Student: This site mixes exposed hydrophobic side chains with positive charges and small polar groups. How does a binder cover the greasy parts while satisfying their polar neighbours? The target is a bacterial phosphomevalonate dehydratase small subunit-like domain-containing protein.

Target sequence: MSTNHETNGTLGTPTPAAAEPAAAEPAAPEPAAPKPAAPIVLRGRKVVGGCVEGEALVTRDRISGWGGIDPRTGTIIETRHELRGQSFANKVLVFPGAKGSSGWSSQFHIARIAGTAPAAMLFNEMTTKIALGAVVSHAPSLTEFDIDPLDVIETGDWVRVDAERGVVEVLKRSRA

Starting 64-residue minibinder: DFGEEIKEFFSKEQVKGMIENFKKEQENIYHLFFDPPAYREHERIVDELERVVEEYEREERRRR

Predicted complex (target, then binder):
Amino acid sequence: MSTNHETNGTLGTPTPAAAEPAAAEPAAPEPAAPKPAAPIVLRGRKVVGGCVEGEALVTRDRISGWGGIDPRTGTIIETRHELRGQSFANKVLVFPGAKGSSGWSSQFHIARIAGTAPAAMLFNEMTTKIALGAVVSHAPSLTEFDIDPLDVIETGDWVRVDAERGVVEVLKRSRA
Amino acid sequence: DFGEEIKEFFSKEQVKGMIENFKKEQENIYHLFFDPPAYREHERIVDELERVVEEYEREERRRR
Repeated sequence: MSTNHETNGTLGTPTPAAAEPAAAEPAAPEPAAPKPAAPIVLRGRKVVGGCVEGEALVTRDRISGWGGIDPRTGTIIETRHELRGQSFANKVLVFPGAKGSSGWSSQFHIARIAGTAPAAMLFNEMTTKIALGAVVSHAPSLTEFDIDPLDVIETGDWVRVDAERGVVEVLKRSRA
Repeated sequence: DFGEEIKEFFSKEQVKGMIENFKKEQENIYHLFFDPPAYREHERIVDELERVVEEYEREERRRR
């Protein structure tokens, strides 16, 4: 599994002593594996039923409730979170799991009341707080996927979530 | 109906903890939920979790 990124190294300006037209590219960190092209199908285990389509918002950072979101706007507010300032409202939210206090579900309940809850929740780490958060959000939700959704879904992808059948489909890539 | 899924994922003790924490959080944010439909939804969720605990307890009694 690739863990490093590299801008592709190309032939640089050769030194006067190097006349090789096929100069080897330096050994650089490998980029993350390219994600598959649409359509892609994932299977997961139902947490909350329903069926919805929407734009994906993807993060590898766990999400905190108290101090982590502003539920009135459905926005990530945690200072060092990679999605800081972005809204999950009405998006297919794809993330590793919840962190922080047991008040997690109450924050997502406030988001539901405000109309800013995610349209769906796809996550890897099933805990009591995220389960209740998904329930109060009324968001179709899946976990325990056959393929890690963080490896295949990208922010901006158009995704169909059929939690009744445990199926997620990436229907259209944000970058064709 | 989320009760079946909850029972498949969590033990009786985890569900009891869910109930305790969910009730406590209602008290902490009560002023934000000054809305009868939201309060009733919270009560329905508590009731469903309590039914899950009752199912566990019935199953335990039948295993003796």

Tutor: Each round mutates the current lead, the best design so far. All structures, and all verdicts on whether binding rises, falls or holds, are computed rather than measured.

Student: We begin with Glu8Asn and Phe10Asn. In binder helix 1, Glu8 makes a salt bridge and a backbone hydrogen bond to target Arg45. Loop residue Phe10 rests against target Met126, Thr127, Thr128 and Ala131.

Tutor: The modelled interaction gets far weaker, and the binder has no reliable placement. Losing the charge, the ring or both could be responsible.

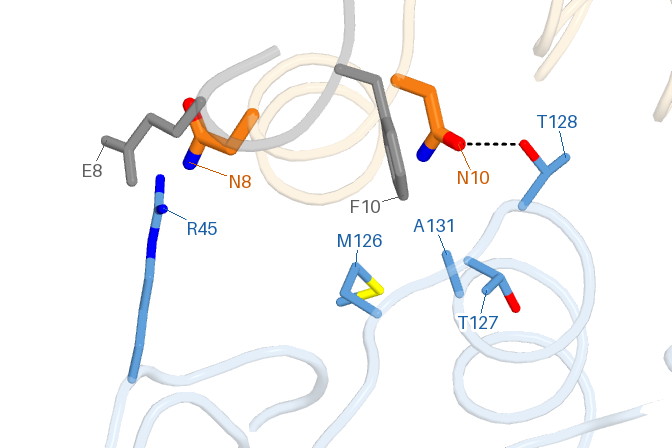
Glu8Asn and Phe10Asn near target Arg45 and Met126, with old side chains gray, new ones orange and target residues blue. Each close-up shows one of several predicted models, with close polar atoms joined by dashes; some don't hold up in repeat predictions, and the text doesn't count them.

Student: What about Gln14Thr in helix 2, where glutamine only grazes target Thr128?

Tutor: Predicted binding weakens sharply, leaving the pose uncertain. So slight a contact doesn't explain this, though threonine may suit the helix poorly.

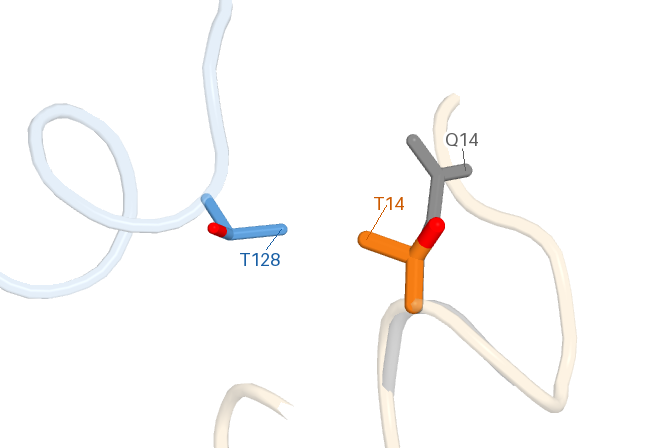
Gln14Thr beside target Thr128, overlaid on the earlier pose.

Student: And Ile29Val with Glu41Val? Ile29 in helix 2 touches target Trp66, while Glu41 in helix 3 hydrogen-bonds to target His109 and His138.

Tutor: The modelled interaction is much weaker, with no dependable pose. Valine's side chain cannot make those hydrogen bonds, but either mutation could be at fault.

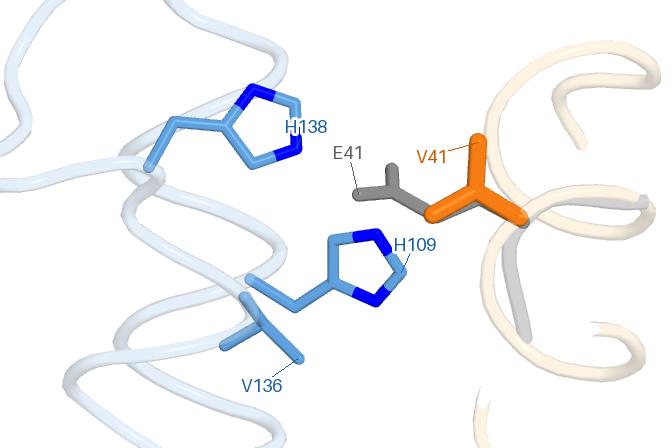
Glu41Val near target His109 and His138, overlaid on the earlier pose.

Student: Phe33Met replaces a loop ring lying against target Ile110 and Ile113. What follows?

Tutor: Predicted strength holds about steady, and the lead stays. Methionine still meets target Ile113, which may be enough here.

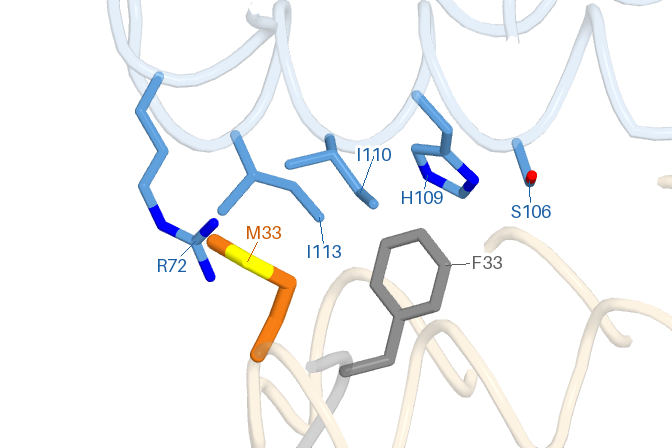
Phe33Met near target Ile110 and Ile113.

Student: Suppose Glu8His accompanies Phe10Asn, again altering the bridge to target Arg45 and the packing around target Met126?

Tutor: The computed interaction is far weaker. Both new residues merely brush the target, and binder Glu5 loses its bridge to target Lys46. Phe10Asn is common to both paired losses, making it a suspect, but it is never isolated.

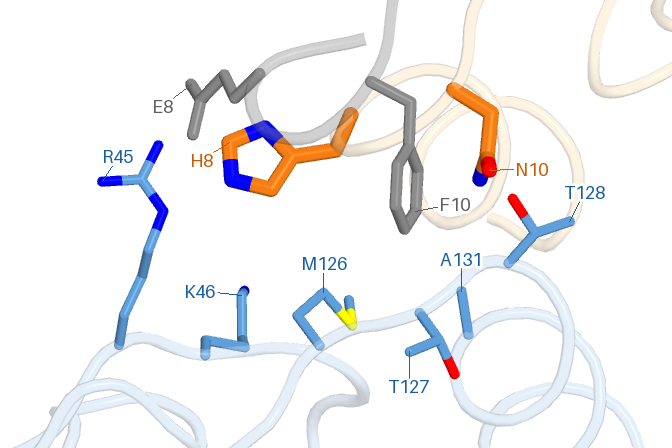
Glu8His and Phe10Asn near target Arg45, Thr128 and Ala131.

Student: How does Ile45Leu fare in helix 3, where isoleucine contacts target Val135?

Tutor: It greatly weakens the modelled interaction, and no trustworthy pose emerges. Since the residues are isomers, shape probably matters here.

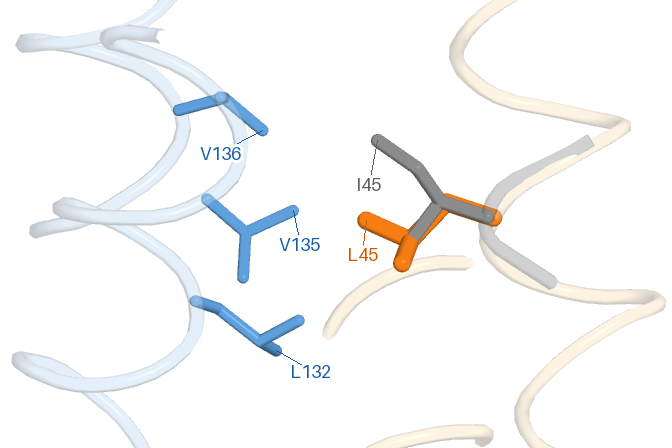
Ile45Leu near target Val135 and Val136, overlaid on the earlier pose.

Student: Next come Phe9Trp and Phe22Met. Phe9 in helix 1 meets target Arg45, Val47, Met126 and Thr143; Phe22 in helix 2 covers target Leu132 and Val136.

Tutor: Predicted binding gets weaker. Trp9 trades target Val47 for Glu144, and Met22 keeps only target Leu132. Either lost valine contact might contribute.

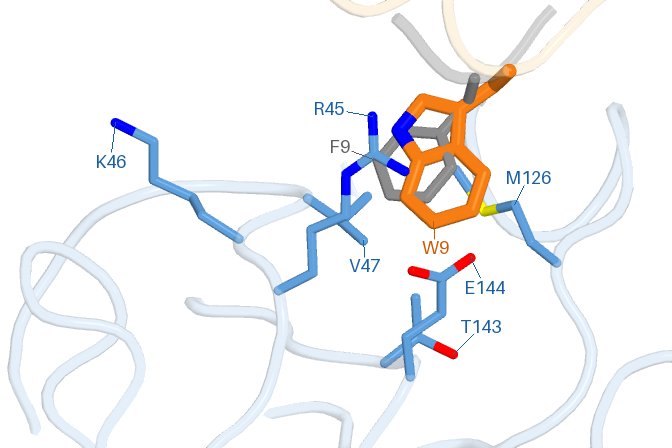
Phe9Trp among target Arg45, Val47, Met126 and Glu144.

Student: What does Glu8Ser do alone, replacing the salt-bridge partner of target Arg45?

Tutor: The modelled interaction gets stronger, and this becomes the current lead. Ser8 keeps the backbone hydrogen bond and adds another hydrogen bond to Arg45, while binder Glu25 gains contact with target Ser106. A short hydroxyl side chain apparently suits this spot better than a flexible charged one.

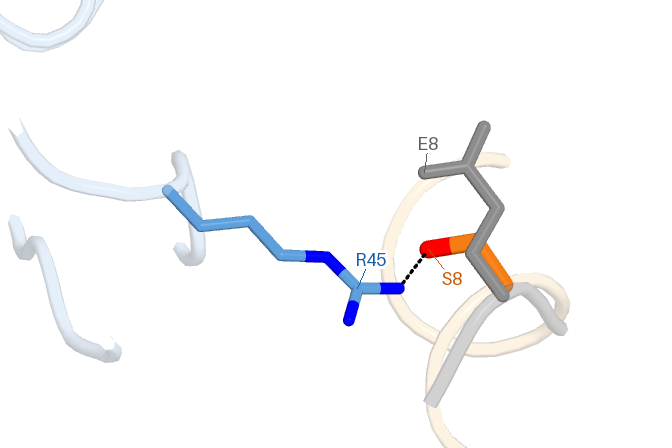
Glu8Ser beside target Arg45.

Student: And Arg58Glu, at a helix 3 position without lasting target contact?

Tutor: Computed binding is essentially unchanged, so arginine stays. Glutamate finds no steady partner either, probably explaining the indifference.

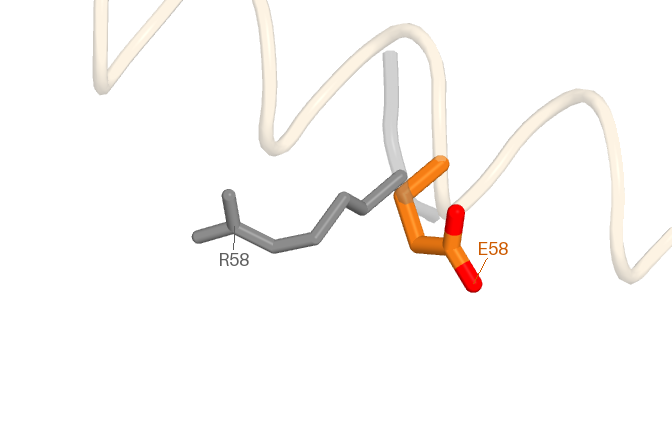
Arg58Glu, with no target residue near enough to draw.

Student: This round pairs Asn21Glu in helix 2 with Ala38Phe in helix 3. The old residues touch target Ser102 and Ile113, respectively.

Tutor: Together they strengthen the modelled interaction and join Ser8 in the current lead. Glu21 forms a salt bridge with target Lys129, and Phe38 leans on target His109. That histidine now hydrogen-bonds to binder Gln26 instead of Glu41, and binder Glu25 bonds to the backbone of target Ser105. Charge pairing and aromatic packing may both help, but their shares cannot be separated.

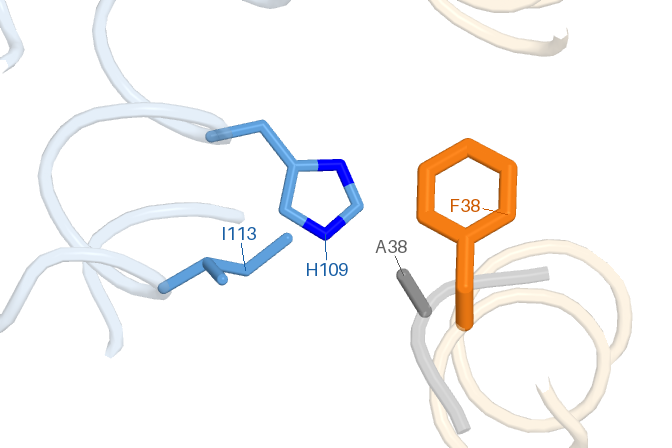
Ala38Phe near target His109 and Ile113.

Student: What about Glu5Gly in helix 1? Glu5 lies against target Lys46 and Val47, pairing with the lysine's charge.

Tutor: Predicted strength barely moves, and the lead stands. Gly5 hardly reaches either residue, but new contacts may compensate, including a backbone hydrogen bond between binder Asp1 and target Gly49.

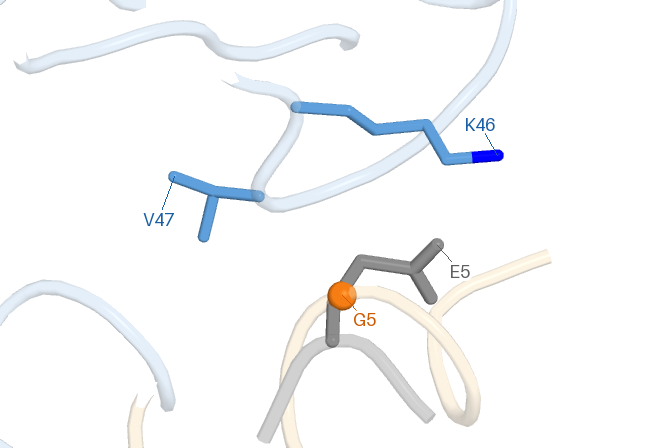
Glu5Gly beside target Lys46 and Val47.

Student: And Phe22Ala, where the ring now covers target Ser105, Leu132 and Val136?

Tutor: The modelled interaction becomes far weaker. Alanine only skims Leu132, probably leaving that hydrophobic patch poorly covered.

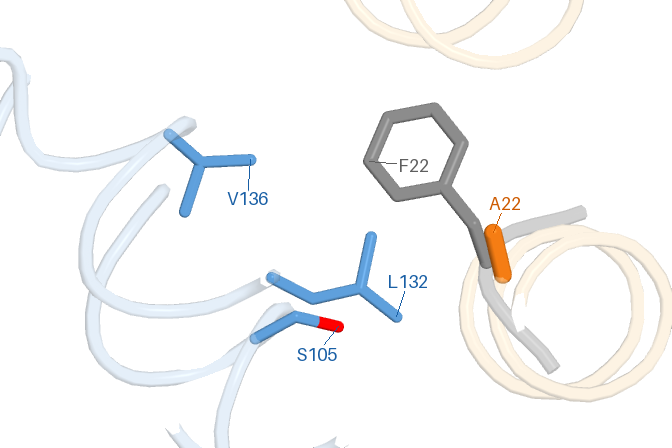
Phe22Ala facing target Ser105, Leu132 and Val136.

Student: How about Phe33Leu with Ile45Thr? Phe33 contacts target Ile110 and Ile113, and Ile45 now contacts target Val135 and Val136.

Tutor: This pair weakens predicted binding. Both replacements make only glancing contact. Given the earlier single mutations, I suspect position 45 more.

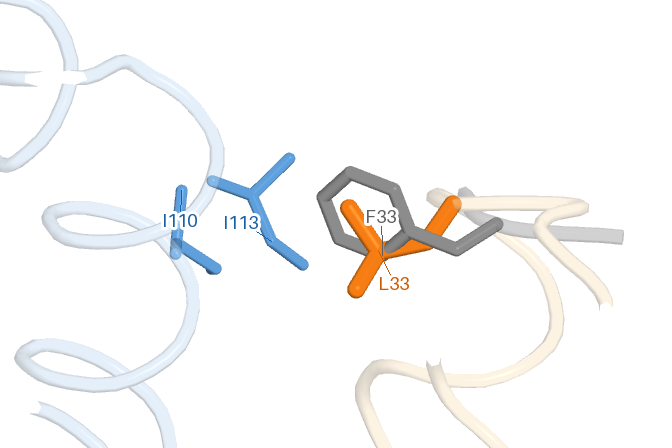
Phe33Leu near target Ile110 and Ile113.

Student: Then Gln14His with Glu41Ser? Gln14 brushes target Thr128; Glu41 rests against target His109 and His138, hydrogen-bonding to the latter.

Tutor: A much weaker modelled interaction results, without a credible pose. Serine may be too short to reach the histidines, but position 14 is also sensitive on its own.

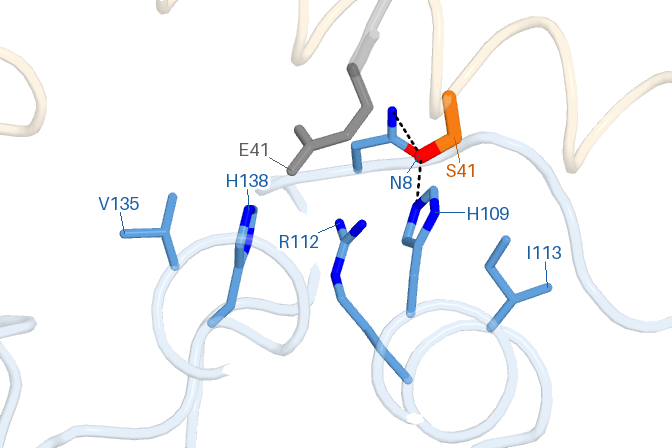
Glu41Ser near target His109, Arg112 and His138.

Student: What happens with Gln26Phe in helix 2, where glutamine hydrogen-bonds to target His109?

Tutor: Computed strength stays level, so glutamine remains. Phe26 makes no lasting contact, but binder Glu41 regains its bond to His109 and bridges to target Arg112, perhaps offsetting the loss.

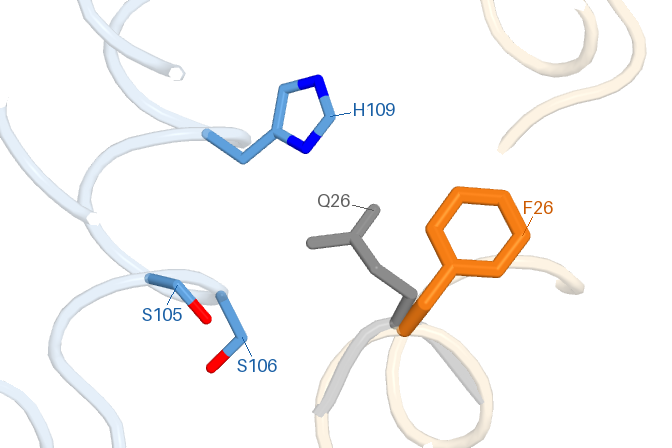
Gln26Phe near target Ser105, Ser106 and His109.

Student: And Glu41Arg, reversing the charge beside target His109 and His138?

Tutor: The modelled interaction weakens. Arg41 still touches both histidines and bonds to the backbone of target Val136, but it sits near target Arg112, so repulsion is a likely cause.

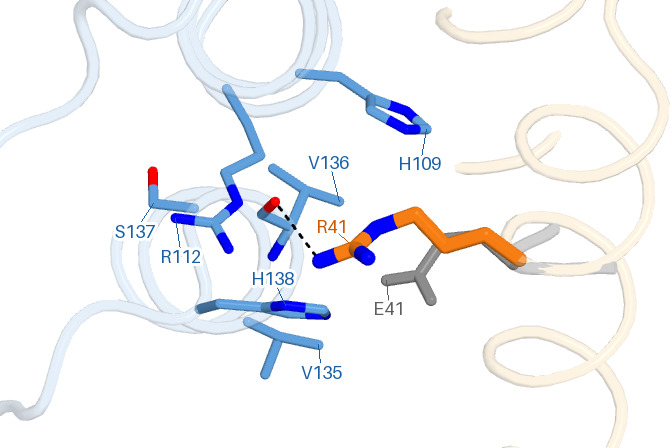
Glu41Arg among target His109, Arg112, Val136 and His138.

Student: How does Phe33Met behave in the current lead, where the ring still meets target Ile110 and Ile113?

Tutor: Predicted binding is again about the same, and phenylalanine stays. This time methionine has no steady contact, suggesting that this packing contributes little.

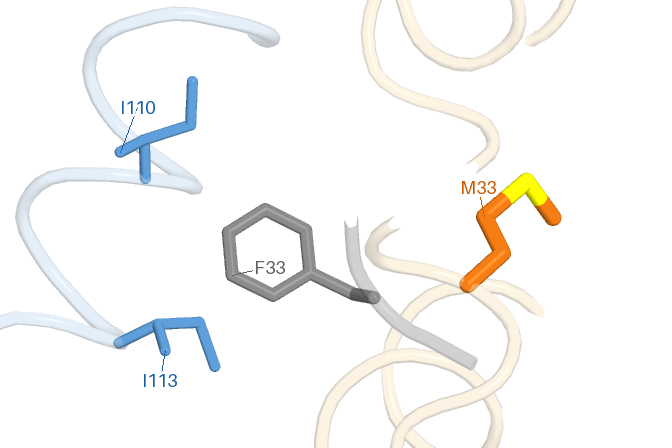
Phe33Met beside target Ile110 and Ile113.

Student: What of Phe2Trp in helix 1, where the ring sits on target Val135?

Tutor: It leaves the modelled interaction much as it is and isn't adopted. Tryptophan touches the same valine, so its extra bulk seems to add nothing.

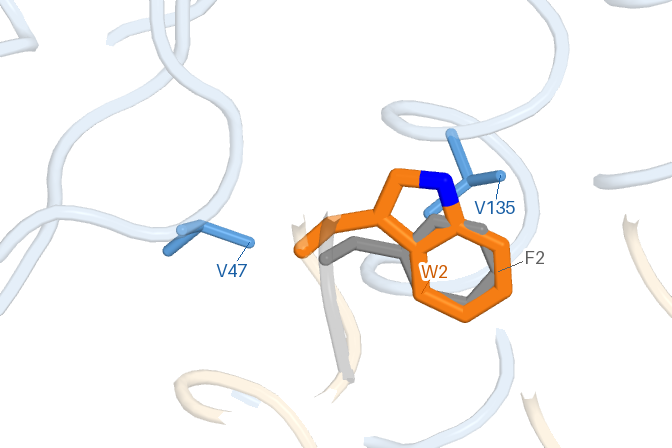
Phe2Trp near target Val47 and Val135.

Student: Which design comes out best?

Tutor: The one carrying Glu8Ser, Asn21Glu and Ala38Phe, with a confidently predicted interface and a stronger modelled interaction than the start.

Its sequence: DFGEEIKSFFSKEQVKGMIEEFKKEQENIYHLFFDPPFYREHERIVDELERVVEEYEREERRRR

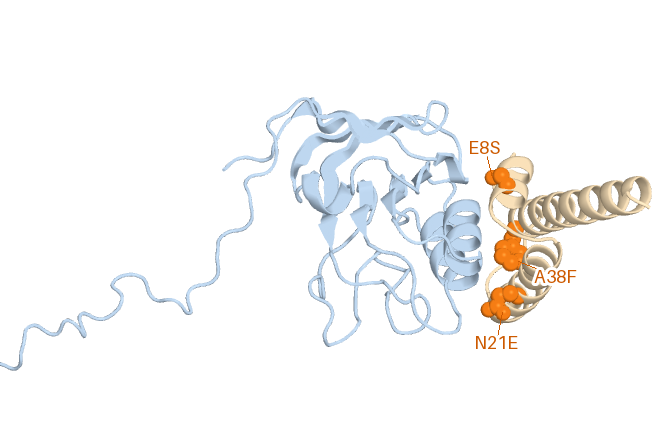
The final complex, with the target pale blue, the binder pale orange and the mutated side chains as orange spheres.

Student: So what does this target want from a binder?

Tutor: The predictions favor well-fitted hydrophobic cover over target Leu132, Val135 and Val136: a large ring at binder position 22 and isoleucine at 45. Binder Phe9 and Phe10, around target Met126, also look worth keeping, though that evidence comes from paired mutations.

Around this core, they favor binder Ser8 beside target Arg45, and the combination of binder Glu21 facing target Lys129 with binder Phe38 on target His109. Glutamate suits binder position 41, near target His138 and Arg112. Binder positions 2, 5, 26, 33 and 58 tolerate the single mutations tried.

They argue against shrinking binder Phe22, reshaping Ile45, putting a positive charge at 41, or assuming that Gln14 is free to change because it makes so little contact.